Nanobody design against a CENP-V/GFA domain-containing protein

The target is a bacterial CENP-V/GFA domain-containing protein.

Target sequence: MIHGSCLCKEVTFTINGNLHSGRYCHCDNCRKFSGTSPAAWAMAQTSDFVIQSANNSVSKFNSGRGLRCFCAHCGSPLWFESLEYPNTIAIPLGVLDHGYIPPLKMHIWTQSRPTWCAIYDELPQHKTYP

Starting nanobody, numbered sequentially rather than by an antibody scheme: EVQLVESGGGLVQPGRSLTLSCAASGFTVDDDIMGWYRQAPGKQRELVALIYDGQIFYADSVKGRFTISRDNAKNSIYLQMNSLRPEDTALYYCAKIDLGGRTLSSLRYTYWGQGTQVTVSS

The two are predicted to dock like this:
Amino acid sequence: MIHGSCLCKEVTFTINGNLHSGRYCHCDNCRKFSGTSPAAWAMAQTSDFVIQSANNSVSKFNSGRGLRCFCAHCGSPLWFESLEYPNTIAIPLGVLDHGYIPPLKMHIWTQSRPTWCAIYDELPQHKTYP
Amino acid sequence: EVQLVESGGGLVQPGRSLTLSCAASGFTVDDDIMGWYRQAPGKQRELVALIYDGQIFYADSVKGRFTISRDNAKNSIYLQMNSLRPEDTALYYCAKIDLGGRTLSSLRYTYWGQGTQVTVSS
């Protein structure tokens, strides 16, 4: 079982399954939402994902392709609910507390990589998406 | 109760046009994220077009050929499909996406219609 939380702990979640498709995303939306580049993400099925927030501190921003979810109290970016694929949630690895961390296998959207963000590994790089 | 009823599917030749309709009841279409999804045999259900909050999004495979629209007076959304191709063959679903509330601790929930079949073949 995988656990995650925001900085202030008012939002926590559990994942009753595996994360998969780990990747670094260099796109502008990920950079603006996370405040850094690259954003390291992995995927979960919606059915495996359970949220706890006693004070209802989850806020959602519709960025077109999906809902960018964050803590309304502390501002932590928490997850992305895909509208393109209804059973898919994307999780930033940085909000995970305990449990399995999937291997990161590629860089996507490298055409948008900022000049200050060098890539030091030998993972496959894609200008947009494979 | 939320109900979505699709109509307008059928068998058409490549290059022709169809208009799909979705009549909604139990909510007002102008306040929510609504859209069209499709599922071809052996594939997962995928987005075709969304309409929300004054914005429209199209999947890359249909952009420039398909147009989503909303008619608030009829509480309906439509999908105009032009220049149809065999790869557009699928069961087309109308969808309403409930965000789970702006501050609620739940994932979005999607309401689906029963679907309308579009078959593009010569």

All structures here are computed, so every effect on binding is a prediction, not a measurement.

The first mutant, R108G, removes a CDR3 side chain. In the starting design this arginine lies against target L67, E81 and P86, hydrogen-bonds to the backbone of S82 and P86, and bonds to E81 through its own backbone. The mutant ranks far worse than the start. It has no reliable placement on the target, probably because glycine gives up the side-chain contacts and makes the loop more flexible. The starting design remains the current lead.

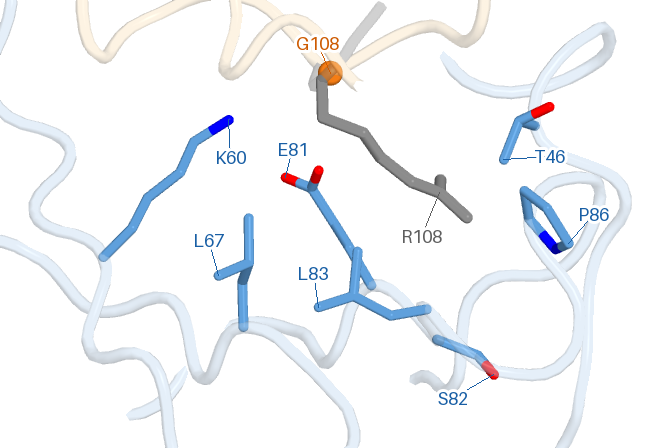
R108G beside target L67, E81, S82 and P86, with the old side chain in gray, the new residue in orange and target residues in blue. Throughout, dashed lines are the polar contacts of just the one model drawn; the discussion ignores those that don't recur across predictions.

S106M changes a CDR3 serine whose backbone hydrogen-bonds to target K60. Predicted binding is about the same, and the mutation is not kept. Methionine preserves that bond and reaches target I51, S53 and N56, while binder R108 gains a hydrogen bond to the backbone of target T88. The backbone bond common to both residues may matter more here than extra side-chain contact.

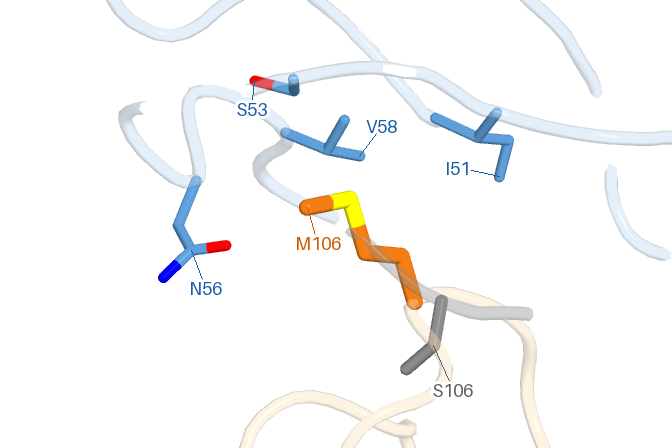
S106M with target I51, S53, N56 and V58.

L104Y puts an aromatic ring in place of a CDR3 leucine that only grazes target N56. The mutant ranks level with the current lead and is set aside. Tyrosine makes the same marginal contact, so its larger ring seems to find nothing more to rest on.

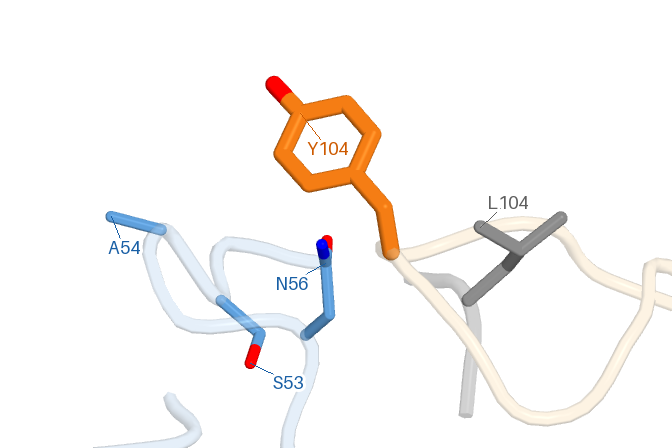
L104Y near target S53, A54 and N56.

Y109K replaces a CDR3 tyrosine that has no lasting contact with the target. The predicted effect is positive, and this mutant becomes the current lead. Lysine does not engage the target either, but other binder residues do: T103 now meets target N56, L104 meets K60, and R108 bonds to the backbone of T88. The benefit is probably indirect, through a change in how the loop sits.

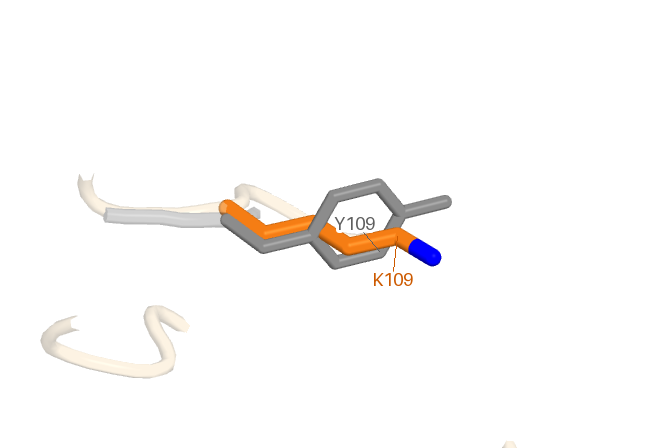
Y109K, with no target residue near enough to draw.

F57T shrinks a CDR2 phenylalanine that rests against target G64 and R65. The ranking is essentially unchanged, so F57 stays. Threonine only brushes G64, while binder Y52 picks up target L67 and L83. Binder I97 loses target L83, T103 loses N56, and R108 loses its bond to T46. These gains and losses may roughly cancel.

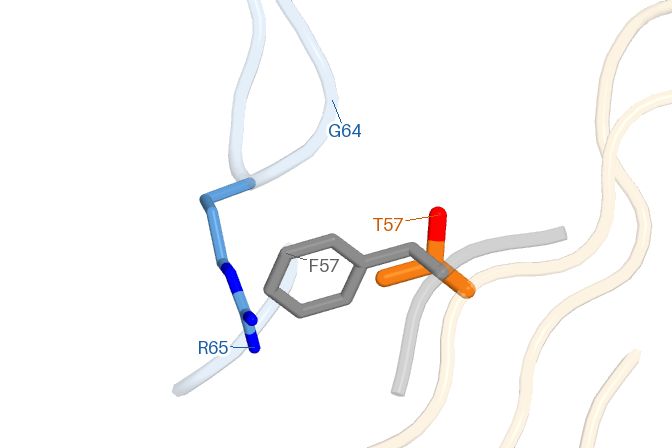
F57T beside target G64 and R65.

L107T alters a CDR3 leucine nestled among target F49, I51, E81 and I89, all on strands. Predicted binding is far weaker, and the current lead stands. No dependable bound arrangement emerges. Threonine is shorter and more polar than leucine, and probably cannot fill this largely hydrophobic site.

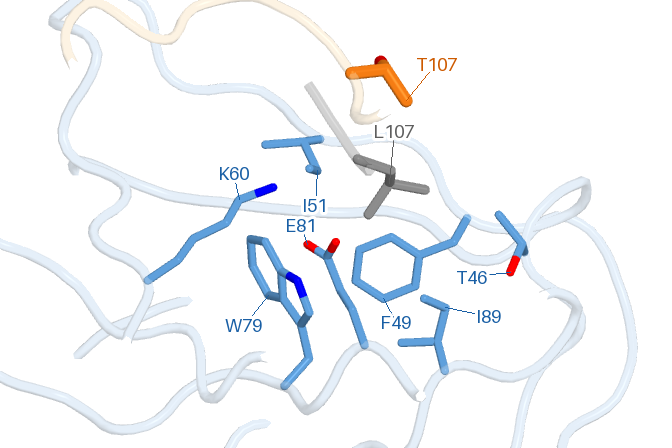
L107T laid onto the earlier design's pose, with target F49, I51, W79, E81 and I89.

R108T returns to the CDR3 arginine, which in the current lead contacts target E81 and P86 and hydrogen-bonds to T46, E81 and the backbone of S82, P86 and T88. The mutant is inferior by the score and is dropped. Its position on the target is uncertain. Threonine can form hydrogen bonds, but it likely lacks the reach and the multiple donors that let arginine serve several partners at once.

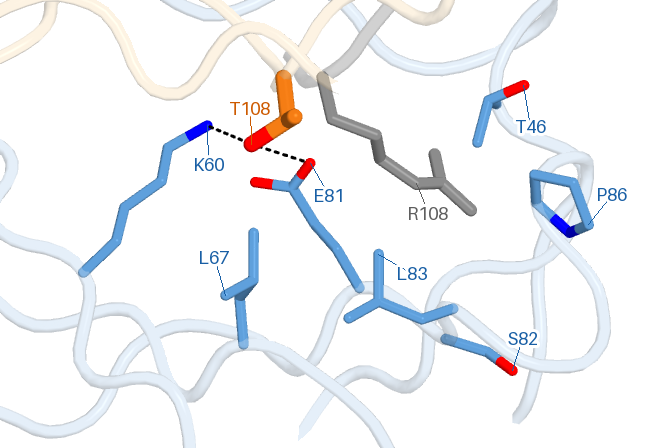
R108T with target T46, E81, S82 and P86.

L107K places a charge where the CDR3 leucine meets target F49, I51, E81 and I89. It ranks far worse, and leucine is retained. The modeling yields no trustworthy complex. Lysine has the length that threonine lacks, but burying its charge among hydrophobic residues is probably costly, even with target E81 nearby. Both mutations at this position suggest a need for nonpolar bulk.

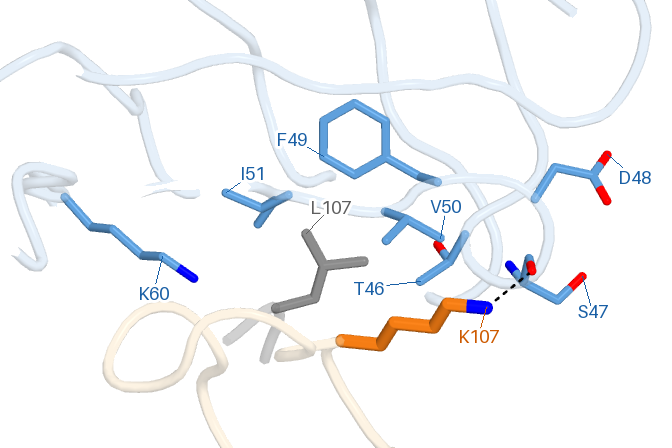
L107K near target T46, F49, I51 and K60.

G100I adds a branched side chain to a CDR3 glycine that makes only glancing contact with target K60. The predicted effect is strongly negative, so the current lead is unchanged. The mutant cannot be placed with confidence, and the faint original contact does not explain why. The loop may need a backbone shape that glycine allows, or there may be no room for isoleucine.

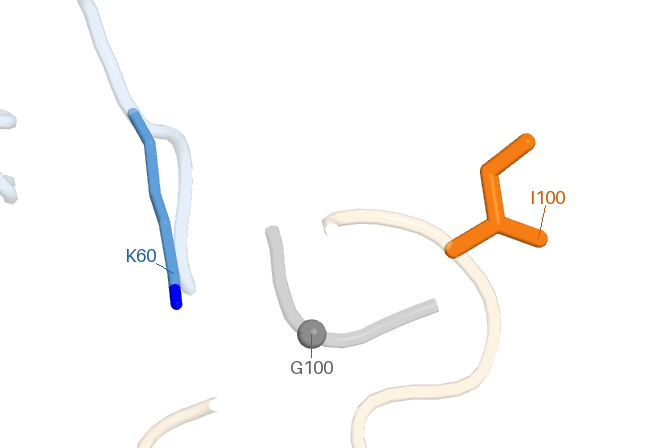
G100I laid onto the earlier design's pose, with target K60.

L104S puts a small polar residue in place of the CDR3 leucine, which in the current lead leans on target K60. The mutant is superior by the score, making L104S/Y109K the current lead. Serine forms backbone-to-backbone hydrogen bonds with target S57 and V58. Binder L47 gains contact with target L83, S105 gains contact with S53, and T103 trades packing against N56 for a bond to that residue's backbone. Binder L99 and R108 lose their bonds to target K60 and T46, respectively. A small side chain may let the loop's backbone approach the target strand, which would fit the earlier lack of benefit from tyrosine.

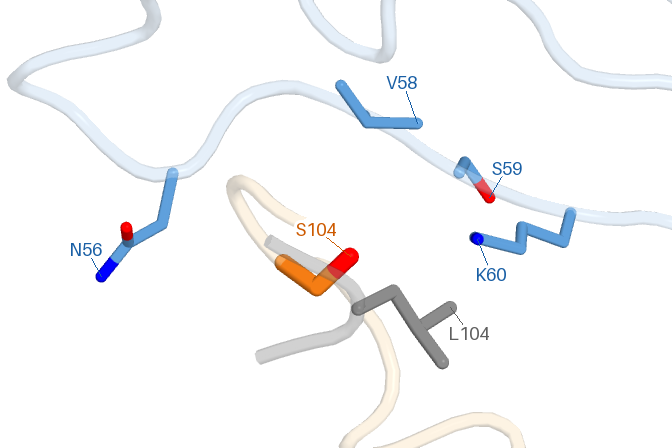
L104S with target N56, V58, S59 and K60.

T103Y enlarges the neighboring CDR3 threonine, which hydrogen-bonds to the backbone of target N56. Predicted binding is stronger, and T103Y/L104S/Y109K is now the current lead. Tyrosine gives up that bond and lies against A72 in a target loop. Its ring probably covers a small nonpolar surface that threonine cannot reach.

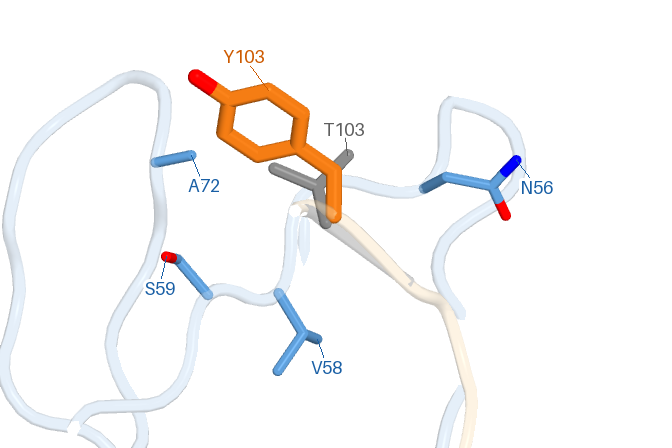
T103Y with target N56, V58, S59 and A72.

T110V swaps a hydroxyl for a methyl group at a CDR3 position with no persistent target contact. The mutant is far inferior by the score and is not carried forward. Valine just skims target P86. Binder R108 loses its salt bridge with target E81, although it gains bonds to T46 and the P86 backbone and packs against P86. Binder S104 also loses its backbone bond with target S57, and L47 loses L83. The threonine hydroxyl may help hold the loop in shape, though these mixed changes do not clearly account for so large a drop.

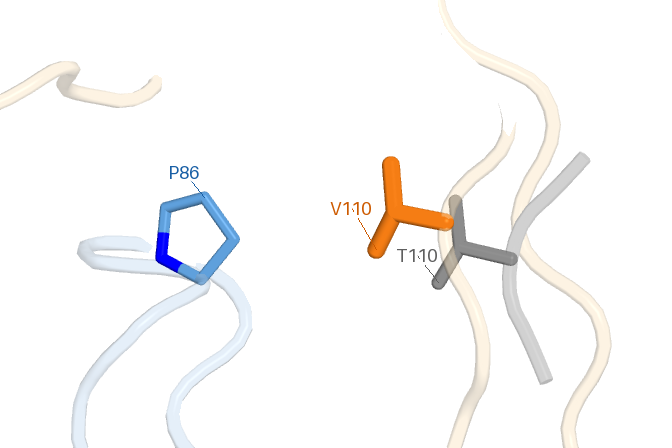
T110V beside target P86.

Y52I replaces a CDR2 tyrosine that sits against target N62. It ranks far worse than the current lead, which keeps Y52. Isoleucine still touches N62, and binder D53 and R108 gain hydrogen bonds to target N62 and the P86 backbone, respectively. However, binder L47 loses target L83, F57 loses R65, and S104 loses its backbone bond with S57. The flat ring may support the surrounding interface in a way that a branched side chain cannot.

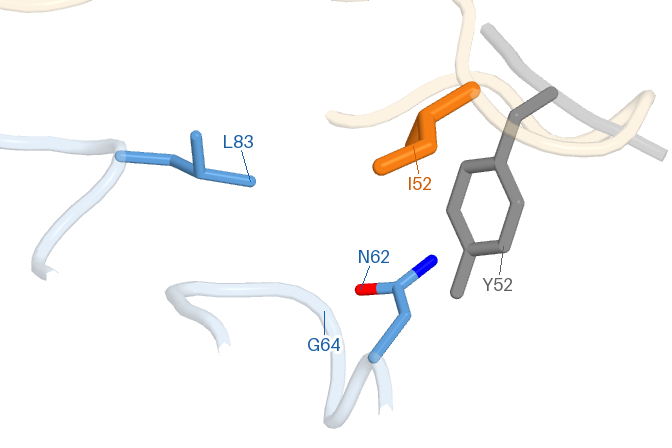
Y52I with target N62, G64 and L83.

R108D reverses the charge of the CDR3 arginine, which now lies along target L67 and E81, makes a salt bridge and a backbone hydrogen bond with E81, and bonds to the backbone of S82. Predicted binding is much weaker, and the mutation is discarded. No convincing bound position is found. Aspartate probably repels target E81 and, like glycine and threonine, cannot span arginine's contacts.

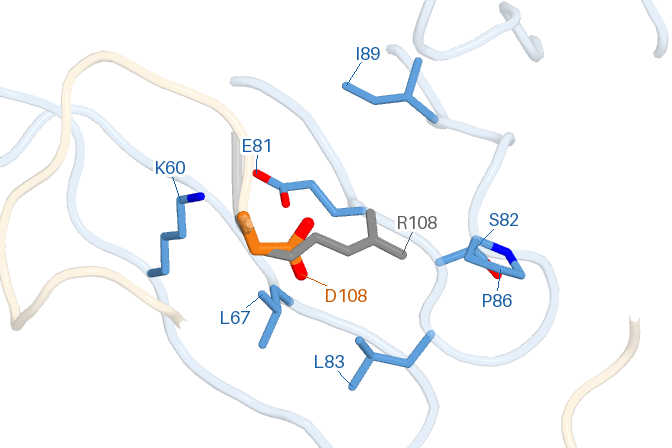
R108D with target L67, E81, S82 and P86.

Q55E introduces a negative charge at a CDR2 glutamine that makes no consistent contact with the target. The predicted effect is neutral, and the current lead is kept. Glutamate forms no steady contact either, which likely explains why its charge matters little.

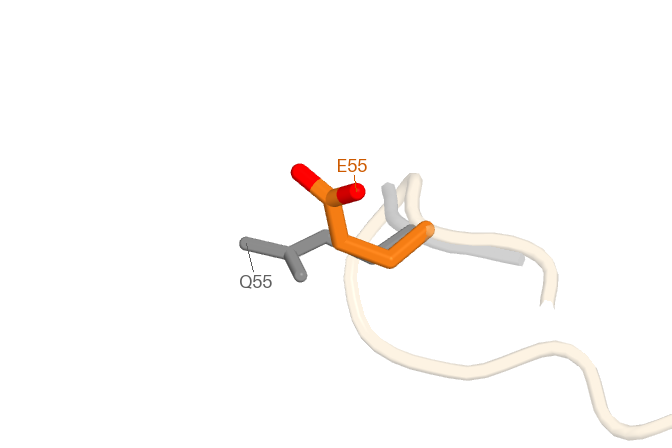
Q55E, with no target residue close enough to show.

The best design overall is T103Y/L104S/Y109K. It ranks far better than the start, and its interface is predicted with moderate confidence.

Final sequence: EVQLVESGGGLVQPGRSLTLSCAASGFTVDDDIMGWYRQAPGKQRELVALIYDGQIFYADSVKGRFTISRDNAKNSIYLQMNSLRPEDTALYYCAKIDLGGRYSSSLRKTYWGQGTQVTVSS

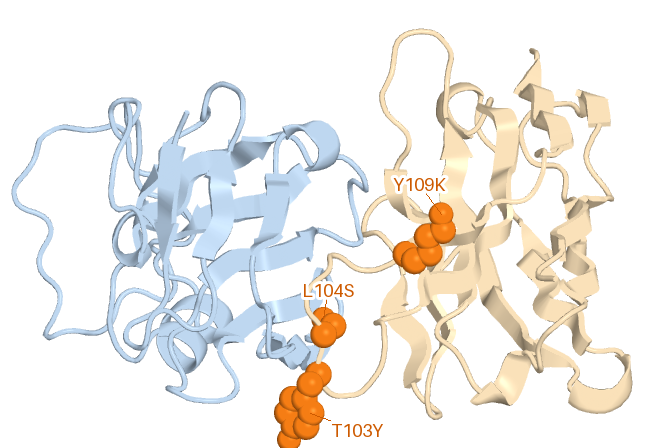
The whole final complex, with the target in pale blue, the binder in pale orange and the side chains of T103Y/L104S/Y109K as orange spheres.

Against this target, the predictions favor a binder anchored by CDR3. Binder position 107 calls for a hydrophobic side chain such as leucine, seated among target F49, I51, W79, E81 and I89. Position 108 calls for arginine, whose length, charge and hydrogen-bond donors suit target L67, E81 and the S82 backbone. Earlier in the binder loop, the predictions prefer tyrosine at 103 to reach target A72 and a small serine at 104, whose backbone pairs with target S57 and V58. Lysine at binder 109 is preferred to tyrosine, apparently for an indirect reason. Outside CDR3, binder Y52 is favored against target N62. Binder framework residues Y37, Q44, E46, L47 and W112 cover the target loop from L83 to P86, though no mutant tests them.

The predictions argue against polar or charged residues at binder 107, short or acidic ones at 108, and isoleucine in place of the ring at 52. Binder G100 and T110 are also best kept, even though they have little direct contact with the target. There is more freedom at binder 55, 57 and 106, where the mutations tried leave predicted binding about the same.